# Side-chain replacements in a minibinder against an alphaproteobacterial acetyltransferase

Target acetyltransferase: MSGFAWRPMRPADIDGVVDVARVAFPDHFEARECFEERLALFPQGCFVLASDEEVKGYLIAYPWALGSVPPLNSLLGGLPETRAEFYLHDLAFHPHVRGQGHARPIVERLAAELRAAGAERIALVSVNDSLAFWRGMGFEPVSGDEAMRRKLESYGGDSTYMMRKLRGAANGAPAS

Starting minibinder, 63 residues: MREIEATEEEIREFYALLRRVARRLRRRGMFSRRVARQQIEAMLEYYGLPPDEGEFEAFLEEV

Modelled complex:
């Protein structure tokens, strides 16, 4: 009905992505340069929910060693060589498109694409009371060591590091 | 043929992005030739294009 659909992110989308981020994450500010760098580093992991030029949602993911969480509002500088492990940095929606079923399709698309490319696991930090939501998408909390607990404090007291195996279906009974 | 021109514009926009990112990293002492190659190769793969050593060397001279 609205005509919003997921598609690969382009450099011209960055303005719209920043606008969505300001509304969706008022307490987790990140400068424009962070979004520019992530798109430059791994465009295959960057998507927008858009209608023509209008952006109302985005997803950003990239290769990253698990057990390590990048700090907010910081440049990554580069990516690790591994393609077995990924980090889902952002999934965000403008309020006008929330609750319309857009999240699961893109998370499952990303999972399928990464799995087809040989990825084994993907991780994220759950914030803003989203634990049950991410469990519903196959993520489970991971007990961390002291270094992980210290990093999570920078995200606030209610953040949880979570992981999803991408090859579990390949290691277990096939899905019908 | 029109899709080629649109793709060329998008590629141009992506190269402009890559230059901005590389110059920013260089100013902060974080620039790496290896990382710059990874970024250019990721963009080329994204558009279904082969690696191009001449374009990579030209990119390095600009940043």
């Amino acid at each position: 009905m609205s005509g919003f659909a997921w598609r690969p992110m382009r450099p011209a989308d960055i303005d719209g992505v920043v606008d969505v981020a300001r509304v969706a994450f008022p307490d987790h500010f990140e400068a424009r340069e962070c979004f520019e760098e992530r798109l430059a580093l791994f465009p295959q992991g960057c998507f927008v929910l858009a209608s023509d030029e209008e952006v109302k949602g985005y997803l950003i993911a990239y290769p990253w060693a698990l057990g390590s969480v990048p700090p907010l509002n910081s440049l990554l500088g580069g990516l690790p060589e591994t393609r077995a492990e990924f980090y889902l940095h952002d999934l965000a929606f403008h309020p006008h498109v929330r609750g319309q079923g857009h999240a699961r399709p893109i998370v499952e698309r990303l999972a399928a694409e990464l799995r087809a490319a040989g990825a084994e696991r993907i991780a994220l930090v759950s914030v803003n009371d989203s634990l049950a939501f991410w469990r519903g998408m196959g993520f489970e909390p991971v007990s961390g060591d002291e270094a992980m607990r210290r990093k999570l404090e920078s995200y606030g007291g209610d953040s949880t590091y979570m992981m999803r195996k991408l090859r579990g279906a390949a290691n277990g009974a096939p899905a019908s | 043929m029109r899709e080629i021109e649109a793709t060329e514009e998008e590629i141009r926009e992506f190269y402009a992005l890559l230059r901005r990112v590389a110059r920013r990293l260089r100013r902060r002492g974080m620039f790496s030739r290896r990382v710059a190659r990874q970024q250019i190769e990721a963009m080329l793969e994204y558009y279904g294009l082969p690696p191009d050593e001449g374009e990579f060397e030209a990119f390095l001279e600009e940043v």

The site centred on the target helix carrying Glu33, Glu36, Glu37, Leu39, Ala40 and Leu41. Around it lay the target's Pro8, Arg10 and Pro11, its Phe42–Gln44 loop and its Leu75–Arg83 loop.

Binder helix 1 laid Phe14, Leu17, Leu18 and Val21 against the central helix, while its Arg20, Arg24 and Arg28 formed salt bridges with target glutamates. Binder helix 2 reached target Leu41, Pro43 and Glu81. All structures and binding outcomes here were computed, and none was measured. Each round began from the best design so far, called the parent sequence.

## Round 1

It would seem that Gln39→Glu, Ala42→Tyr and Tyr46→Phe together raised predicted affinity. All three sat on binder helix 2. Where Ala42 had touched target Pro43, the larger tyrosine reached target Phe42 and Arg83 and made a backbone hydrogen bond with Gln44. Binder Phe46 still lay against target Pro8 and Pro43 and added Gln44, while Glu39 kept the glutamine's contacts. Broader coverage of the loops may have helped, though no replacement could be credited alone. The variant became the parent sequence.

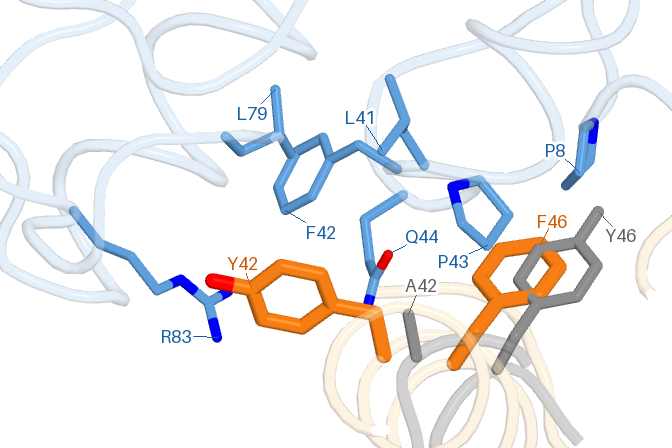
Ala42→Tyr and Tyr46→Phe near target Pro8, Phe42, Pro43, Gln44 and Arg83, with old side chains gray, new ones orange and target residues blue. These views use one predicted model apiece and draw its polar contacts as dashes; the text follows the consensus of the predictions, so the two can differ.

## Round 2

The Glu10→Gln, Phe14→Met and Gln38→Trp variant was predicted to bind far less tightly than the parent sequence. Binder Gln10 stayed against target Arg10 without a complementary charge, and Met14 kept target Pro11 and Pro43 but lost Leu39. Binder Trp38 rested on target Glu81, whereas the glutamine had grazed Leu79. Any of these changes could have contributed.

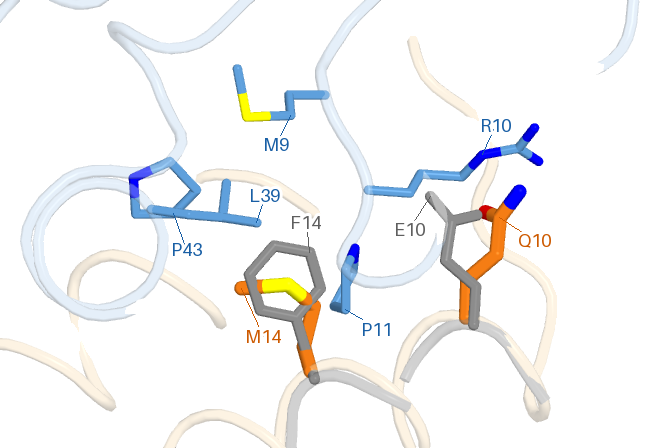
Phe14→Met and Glu10→Gln beside target Arg10, Pro11, Leu39 and Pro43.

## Round 3

Against this target, the Leu17→Glu variant was modelled as a far worse binder than the parent sequence. The leucine, on helix 1, had nestled among target Pro11, Glu36, Leu39 and Ala40, and the variant could not be placed reliably. Burying a negative charge in a largely nonpolar patch, beside another glutamate, was probably costly.

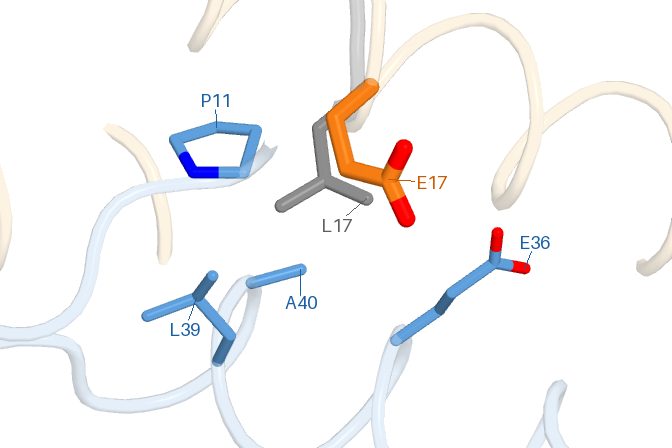
Leu17→Glu, overlaid on the parent pose, with target Pro11, Glu36, Leu39 and Ala40.

## Round 4

Gln38→Lys, Glu39→Tyr and Phe46→Thr appeared to leave computed affinity much lower. Binder Lys38 gained a salt bridge with target Glu81, but Tyr39 lost target Ala40, and Thr46 gave up target Pro8 while hydrogen bonding to Gln44. Binder Tyr42 also lost its backbone hydrogen bond with that glutamine. The new polar contacts may have been poor compensation for lost packing, such as the ring at position 46 had provided.

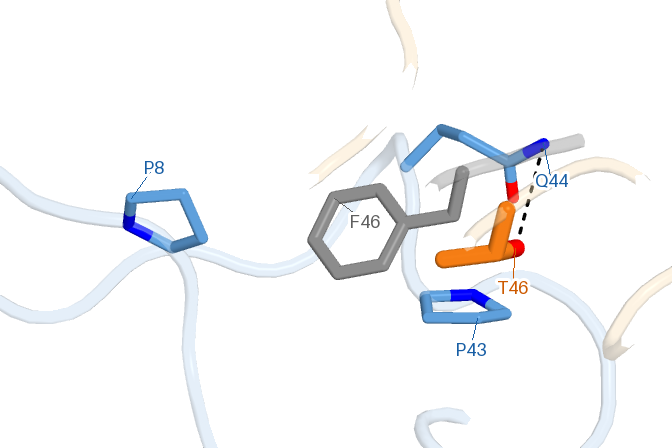
Phe46→Thr with target Pro8, Pro43 and Gln44.

## Round 5

With Met1→Phe and Glu45→Asp, the binder was expected to hold the target less tightly than the parent sequence did. Binder position 1 had no lasting target contact with either side chain, and both acids at position 45 only brushed target Gln44. The contacts did not explain the decline.

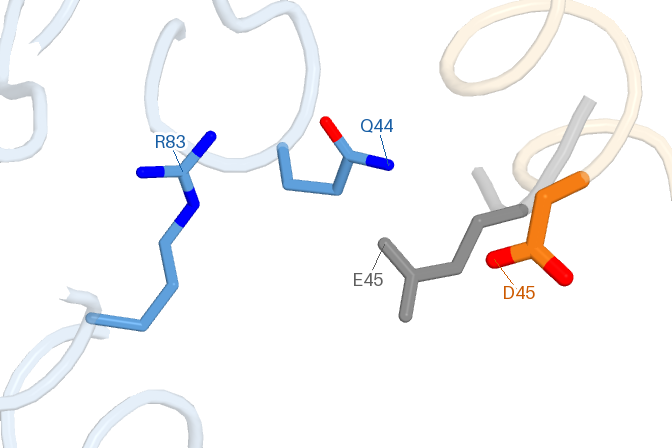
Glu45→Asp near target Gln44 and Arg83.

## Round 6

The Leu17→Phe and Val21→Pro variant was a far worse predicted binder than the parent sequence. Both original residues had pressed on target Glu36 and Ala40, and no dependable pose emerged without them. Proline could have distorted helix 1 by removing a backbone hydrogen bond, and phenylalanine could have crowded the leucine's space. The effects were not separable.

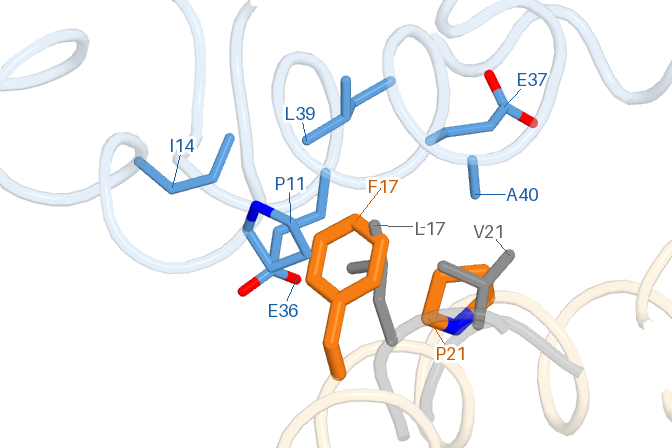
Leu17→Phe and Val21→Pro facing target Pro11, Glu36, Glu37, Leu39 and Ala40.

## Round 7

It would seem that Met1→Asn and Leu18→Asn left predicted affinity far lower. Binder Leu18 had covered target Ala40. The variant adopted a different pose, with Asn18 hydrogen bonded to the backbone of target Asn73 and Asn1 skimming target Ala65. A polar amide was plausibly a poor partner for the alanine's methyl group, although it was not tested alone.

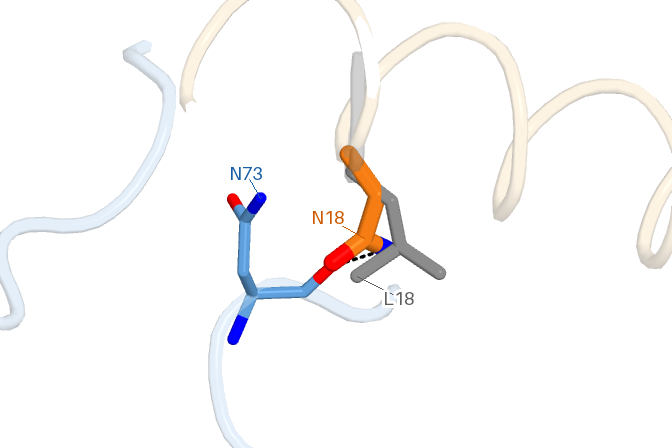
Leu18→Asn beside target Asn73, with the parent binder overlaid on the variant's pose.

## Round 8

The Glu13→Met, Leu18→Trp and Gln38→Trp variant was computed to bind far less tightly than the parent sequence. Binder Glu13 had touched target Pro11, Leu18 had met target Ala40, and Gln38 had just reached target Leu79. The new arrangement was too uncertain to assign contacts. Either tryptophan may have been too bulky for its place.

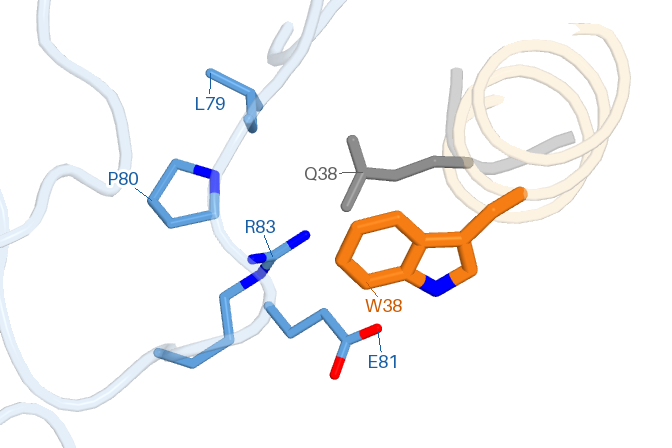
Gln38→Trp near target Leu79, Pro80, Glu81 and Arg83.

## Round 9

Val21→Ile gave a far worse modelled binder than the parent sequence. The valine had fitted against target Glu36, Glu37 and Ala40, whereas the variant found no convincing placement. Isoleucine is also hydrophobic and β-branched, and just one carbon larger, which suggested very little spare room between binder helix 1 and the target helix.

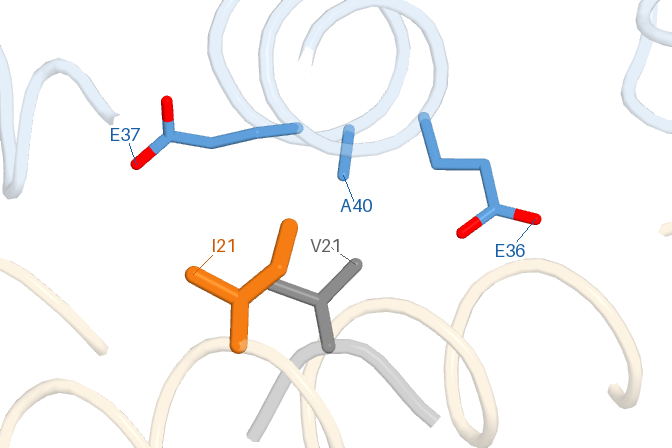
Val21→Ile opposite target Glu36, Glu37 and Ala40.

## Round 10

Arg34→Ile, Glu39→Asp and Phe46→Ile appeared to lower computed affinity sharply. Binder Ile34 could not keep the salt bridge with target Glu81, the shorter Asp39 lost target Ala40, and Ile46 lost target Pro8 and Pro43. The backbone hydrogen bond from binder Tyr42 to target Gln44 also disappeared. Losses along the length of helix 2 probably added up.

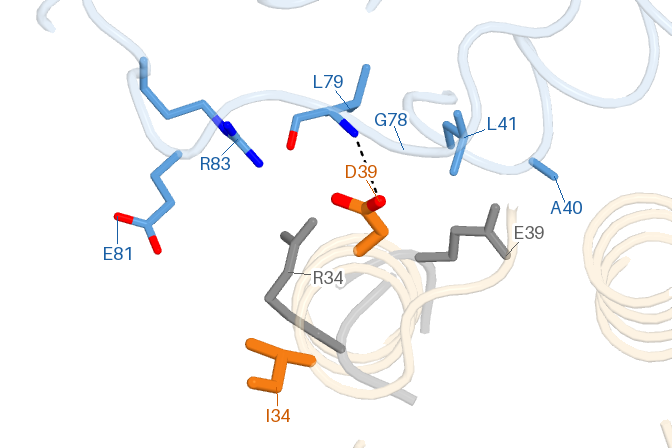
Glu39→Asp and Arg34→Ile with target Ala40, Leu41 and Glu81.

## Round 11

The Met43→Phe and Leu60→Val variant was predicted to bind more tightly than the parent sequence. Binder Met43 had only grazed target Pro43, and neither Phe43 on helix 2 nor Val60 on helix 3 held a steady target contact. Elsewhere, binder Gln38 settled against target Leu79 and hydrogen bonded to its backbone, while Glu39 drew back from target Ala40 and Leu41. The benefit may have come indirectly, through repacking of the binder's own helices. Both replacements were carried forward.

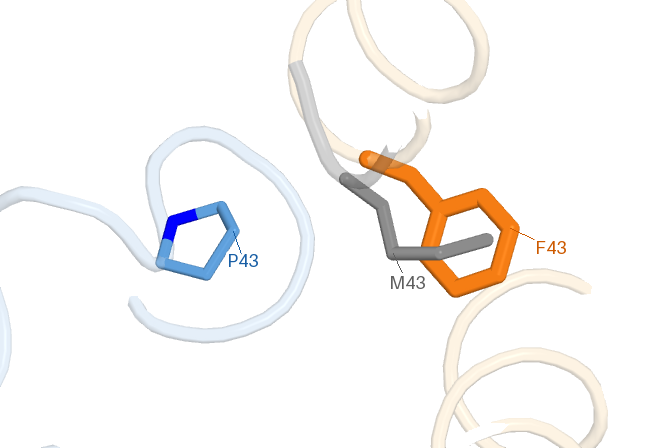
Binder Met43→Phe with target Pro43.

## Round 12

The Leu18→Phe, Arg24→Val and Tyr42→Arg variant was about as good a predicted binder as the parent sequence. Binder Phe18 still covered target Ala40. Val24 lost the salt bridges with target Glu33 and Glu36, and Arg42 lost target Arg83 but hydrogen bonded to the backbone of Leu41. Binder Glu39 regained its packing, while Gln38 left target Leu79 and Glu45 lost a salt bridge with target Arg83. Gains and losses may have cancelled, and the parent sequence was retained.

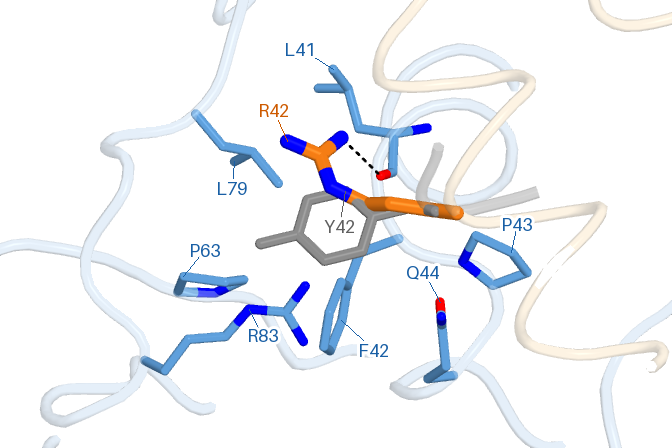
Tyr42→Arg among target Leu41, Phe42, Gln44 and Arg83.

## Round 13

It would seem that Glu45→Asp alone left modelled affinity much lower. In this parent sequence, binder Glu45 paired with target Arg83, but the shorter aspartate merely brushed Gln44. Binder Gln38 also released target Leu79 as Glu39 returned to target Ala40 and Leu41. Similar contact changes had been tolerated in round 12, so they were an incomplete explanation. Aspartate's weaker preference for helices may have mattered, which would also fit round 5.

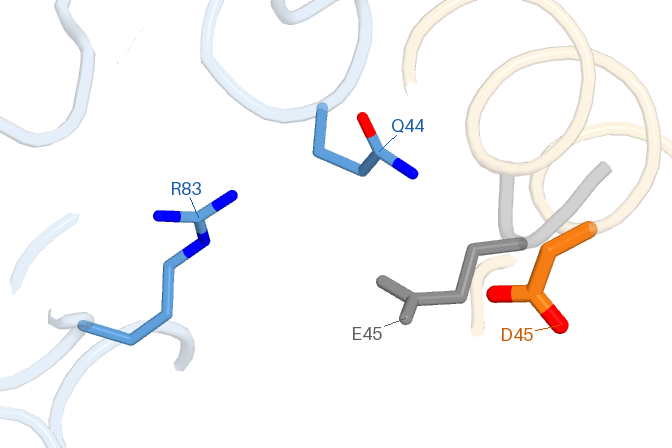
Glu45→Asp alongside target Gln44 and Arg83.

## Round 14

The Val21→Phe, Met30→Ser and Tyr42→Leu variant was expected to bind far less tightly than the parent sequence. No trustworthy pose was obtained. Binder Met30, in a loop, had leaned on target Leu75, and Tyr42 on target Phe42 and Arg83. Given round 9, a large ring at binder position 21 was a likely source of trouble, though the other replacements could have contributed.

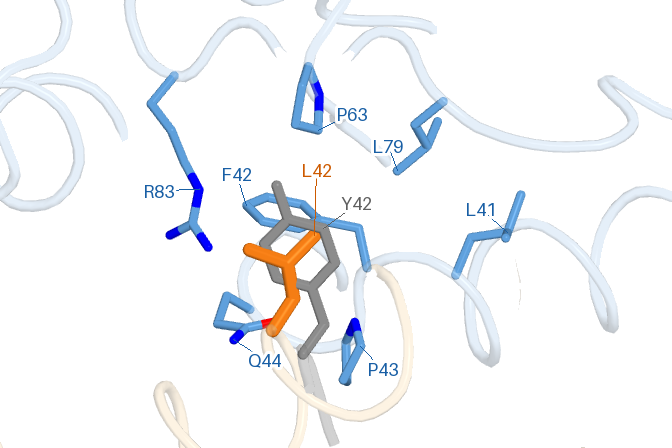
Tyr42→Leu, overlaid on the parent pose, with target Phe42, Gln44 and Arg83.

## Round 15

Against this target, the Glu39→Leu variant was a better computed binder than the parent sequence. The glutamate had scarcely reached target Ala40 and Leu41, whereas leucine packed against both, probably because a hydrocarbon side chain could cover them without burying a charge. Binder Phe14 gained target Ala40 and Met30 gained target Gly77, while binder Glu13 and Val35 lost target Pro11 and Gly78, respectively. The leucine joined the parent sequence.

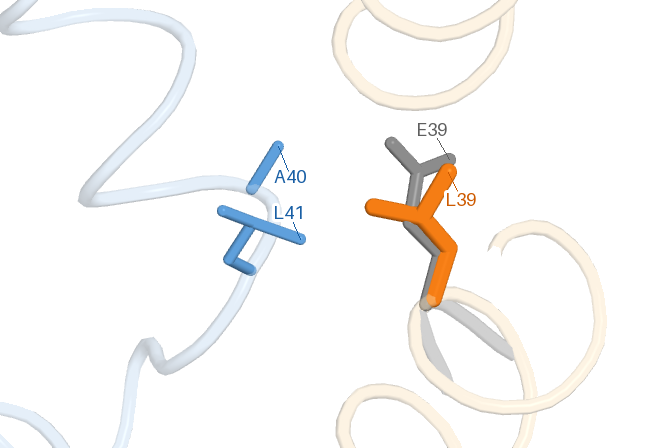
Glu39→Leu beside target Ala40 and Leu41.

## Round 16

Phe14→His and Tyr42→Ala appeared to leave predicted affinity about where it was. Binder His14 kept target Pro11 and Pro43 but lost Leu39 and Ala40. Binder Ala42 touched only target Pro43, and the salt bridge from binder Glu45 to target Arg83 disappeared. The tyrosine's extensive contacts thus seemed dispensable in this background. Neither replacement was kept.

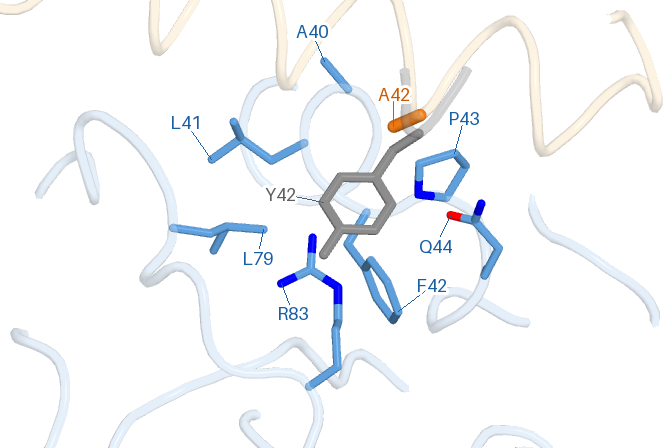
Tyr42→Ala near target Phe42, Pro43, Gln44 and Arg83.

## Round 17

The Phe14→His, Leu44→Tyr and Pro51→Met variant was modelled to bind about as tightly as the parent sequence. Binder His14 again retained target Pro11 and Pro43, suggesting that a smaller flat ring could serve against these prolines. Binder positions 44 and 51 made no persistent target contact before or after. The parent sequence stayed unchanged.

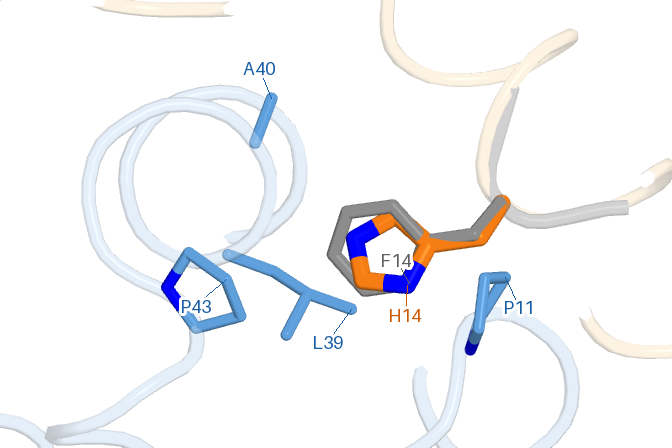
Phe14→His with target Pro11, Leu39, Ala40 and Pro43.

## Round 18

Gln38→Trp gave a far worse predicted binder than the parent sequence. Tryptophan lay against target Leu79 and Pro80 but lost the glutamine's hydrogen bond to the Leu79 backbone, and binder Phe14 slipped off target Ala40. Because each loss had been tolerated in other variants, the bulk of the ring may have been the greater problem, consistent with rounds 2 and 8. The replacement was not kept.

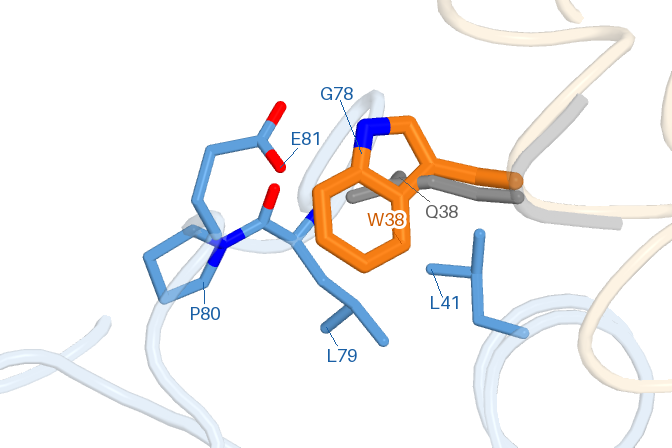
Gln38→Trp beside target Leu79, Pro80 and Glu81.

## The final design and what the predictions favored

The best design overall came from round 15: MREIEATEEEIREFYALLRRVARRLRRRGMFSRRVARQLIEYFLEFYGLPPDEGEFEAFVEEV

It differed from the start by Gln39→Leu, Ala42→Tyr, Met43→Phe, Tyr46→Phe and Leu60→Val. It was predicted to bind far better than the starting minibinder, and its interface was modelled with confidence.

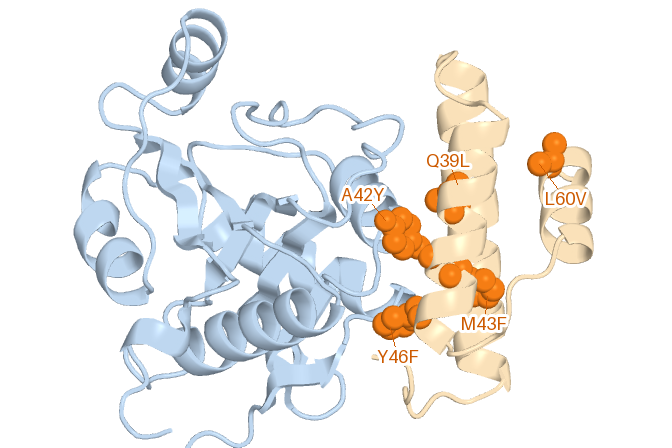
The whole final complex, with the target pale blue, the binder pale orange and side chains that differ from the start as orange spheres.

The predictions favored a closely fitted nonpolar face around target Ala40, built from binder Leu17, Leu18, Val21 and Leu39. Single replacements supported leucine over glutamate at positions 17 and 39, and valine over isoleucine at 21. In combined variants, binder position 18 tolerated phenylalanine, 14 tolerated histidine, and 42 tolerated arginine or alanine. An aromatic ring at binder position 46 seemed preferred against target Pro8 and Pro43, though it was never varied alone. Binder Phe43 and Val60 helped as a pair without steady target contact.

At the rim, the favored design matched charges: binder Glu10 and Glu45 faced target Arg10 and Arg83, the helix 1 arginines faced target Glu33 and Glu36, and binder Arg34 faced target Glu81. Not every salt bridge appeared essential. Binder Gln38 supplied a slim hydrogen-bonding partner for the target's Leu79 backbone. The predictions argued against a binder with charged or amide side chains in the central patch at 17 and 18, added bulk or proline at 21, tryptophan at 38, or aspartate at 45.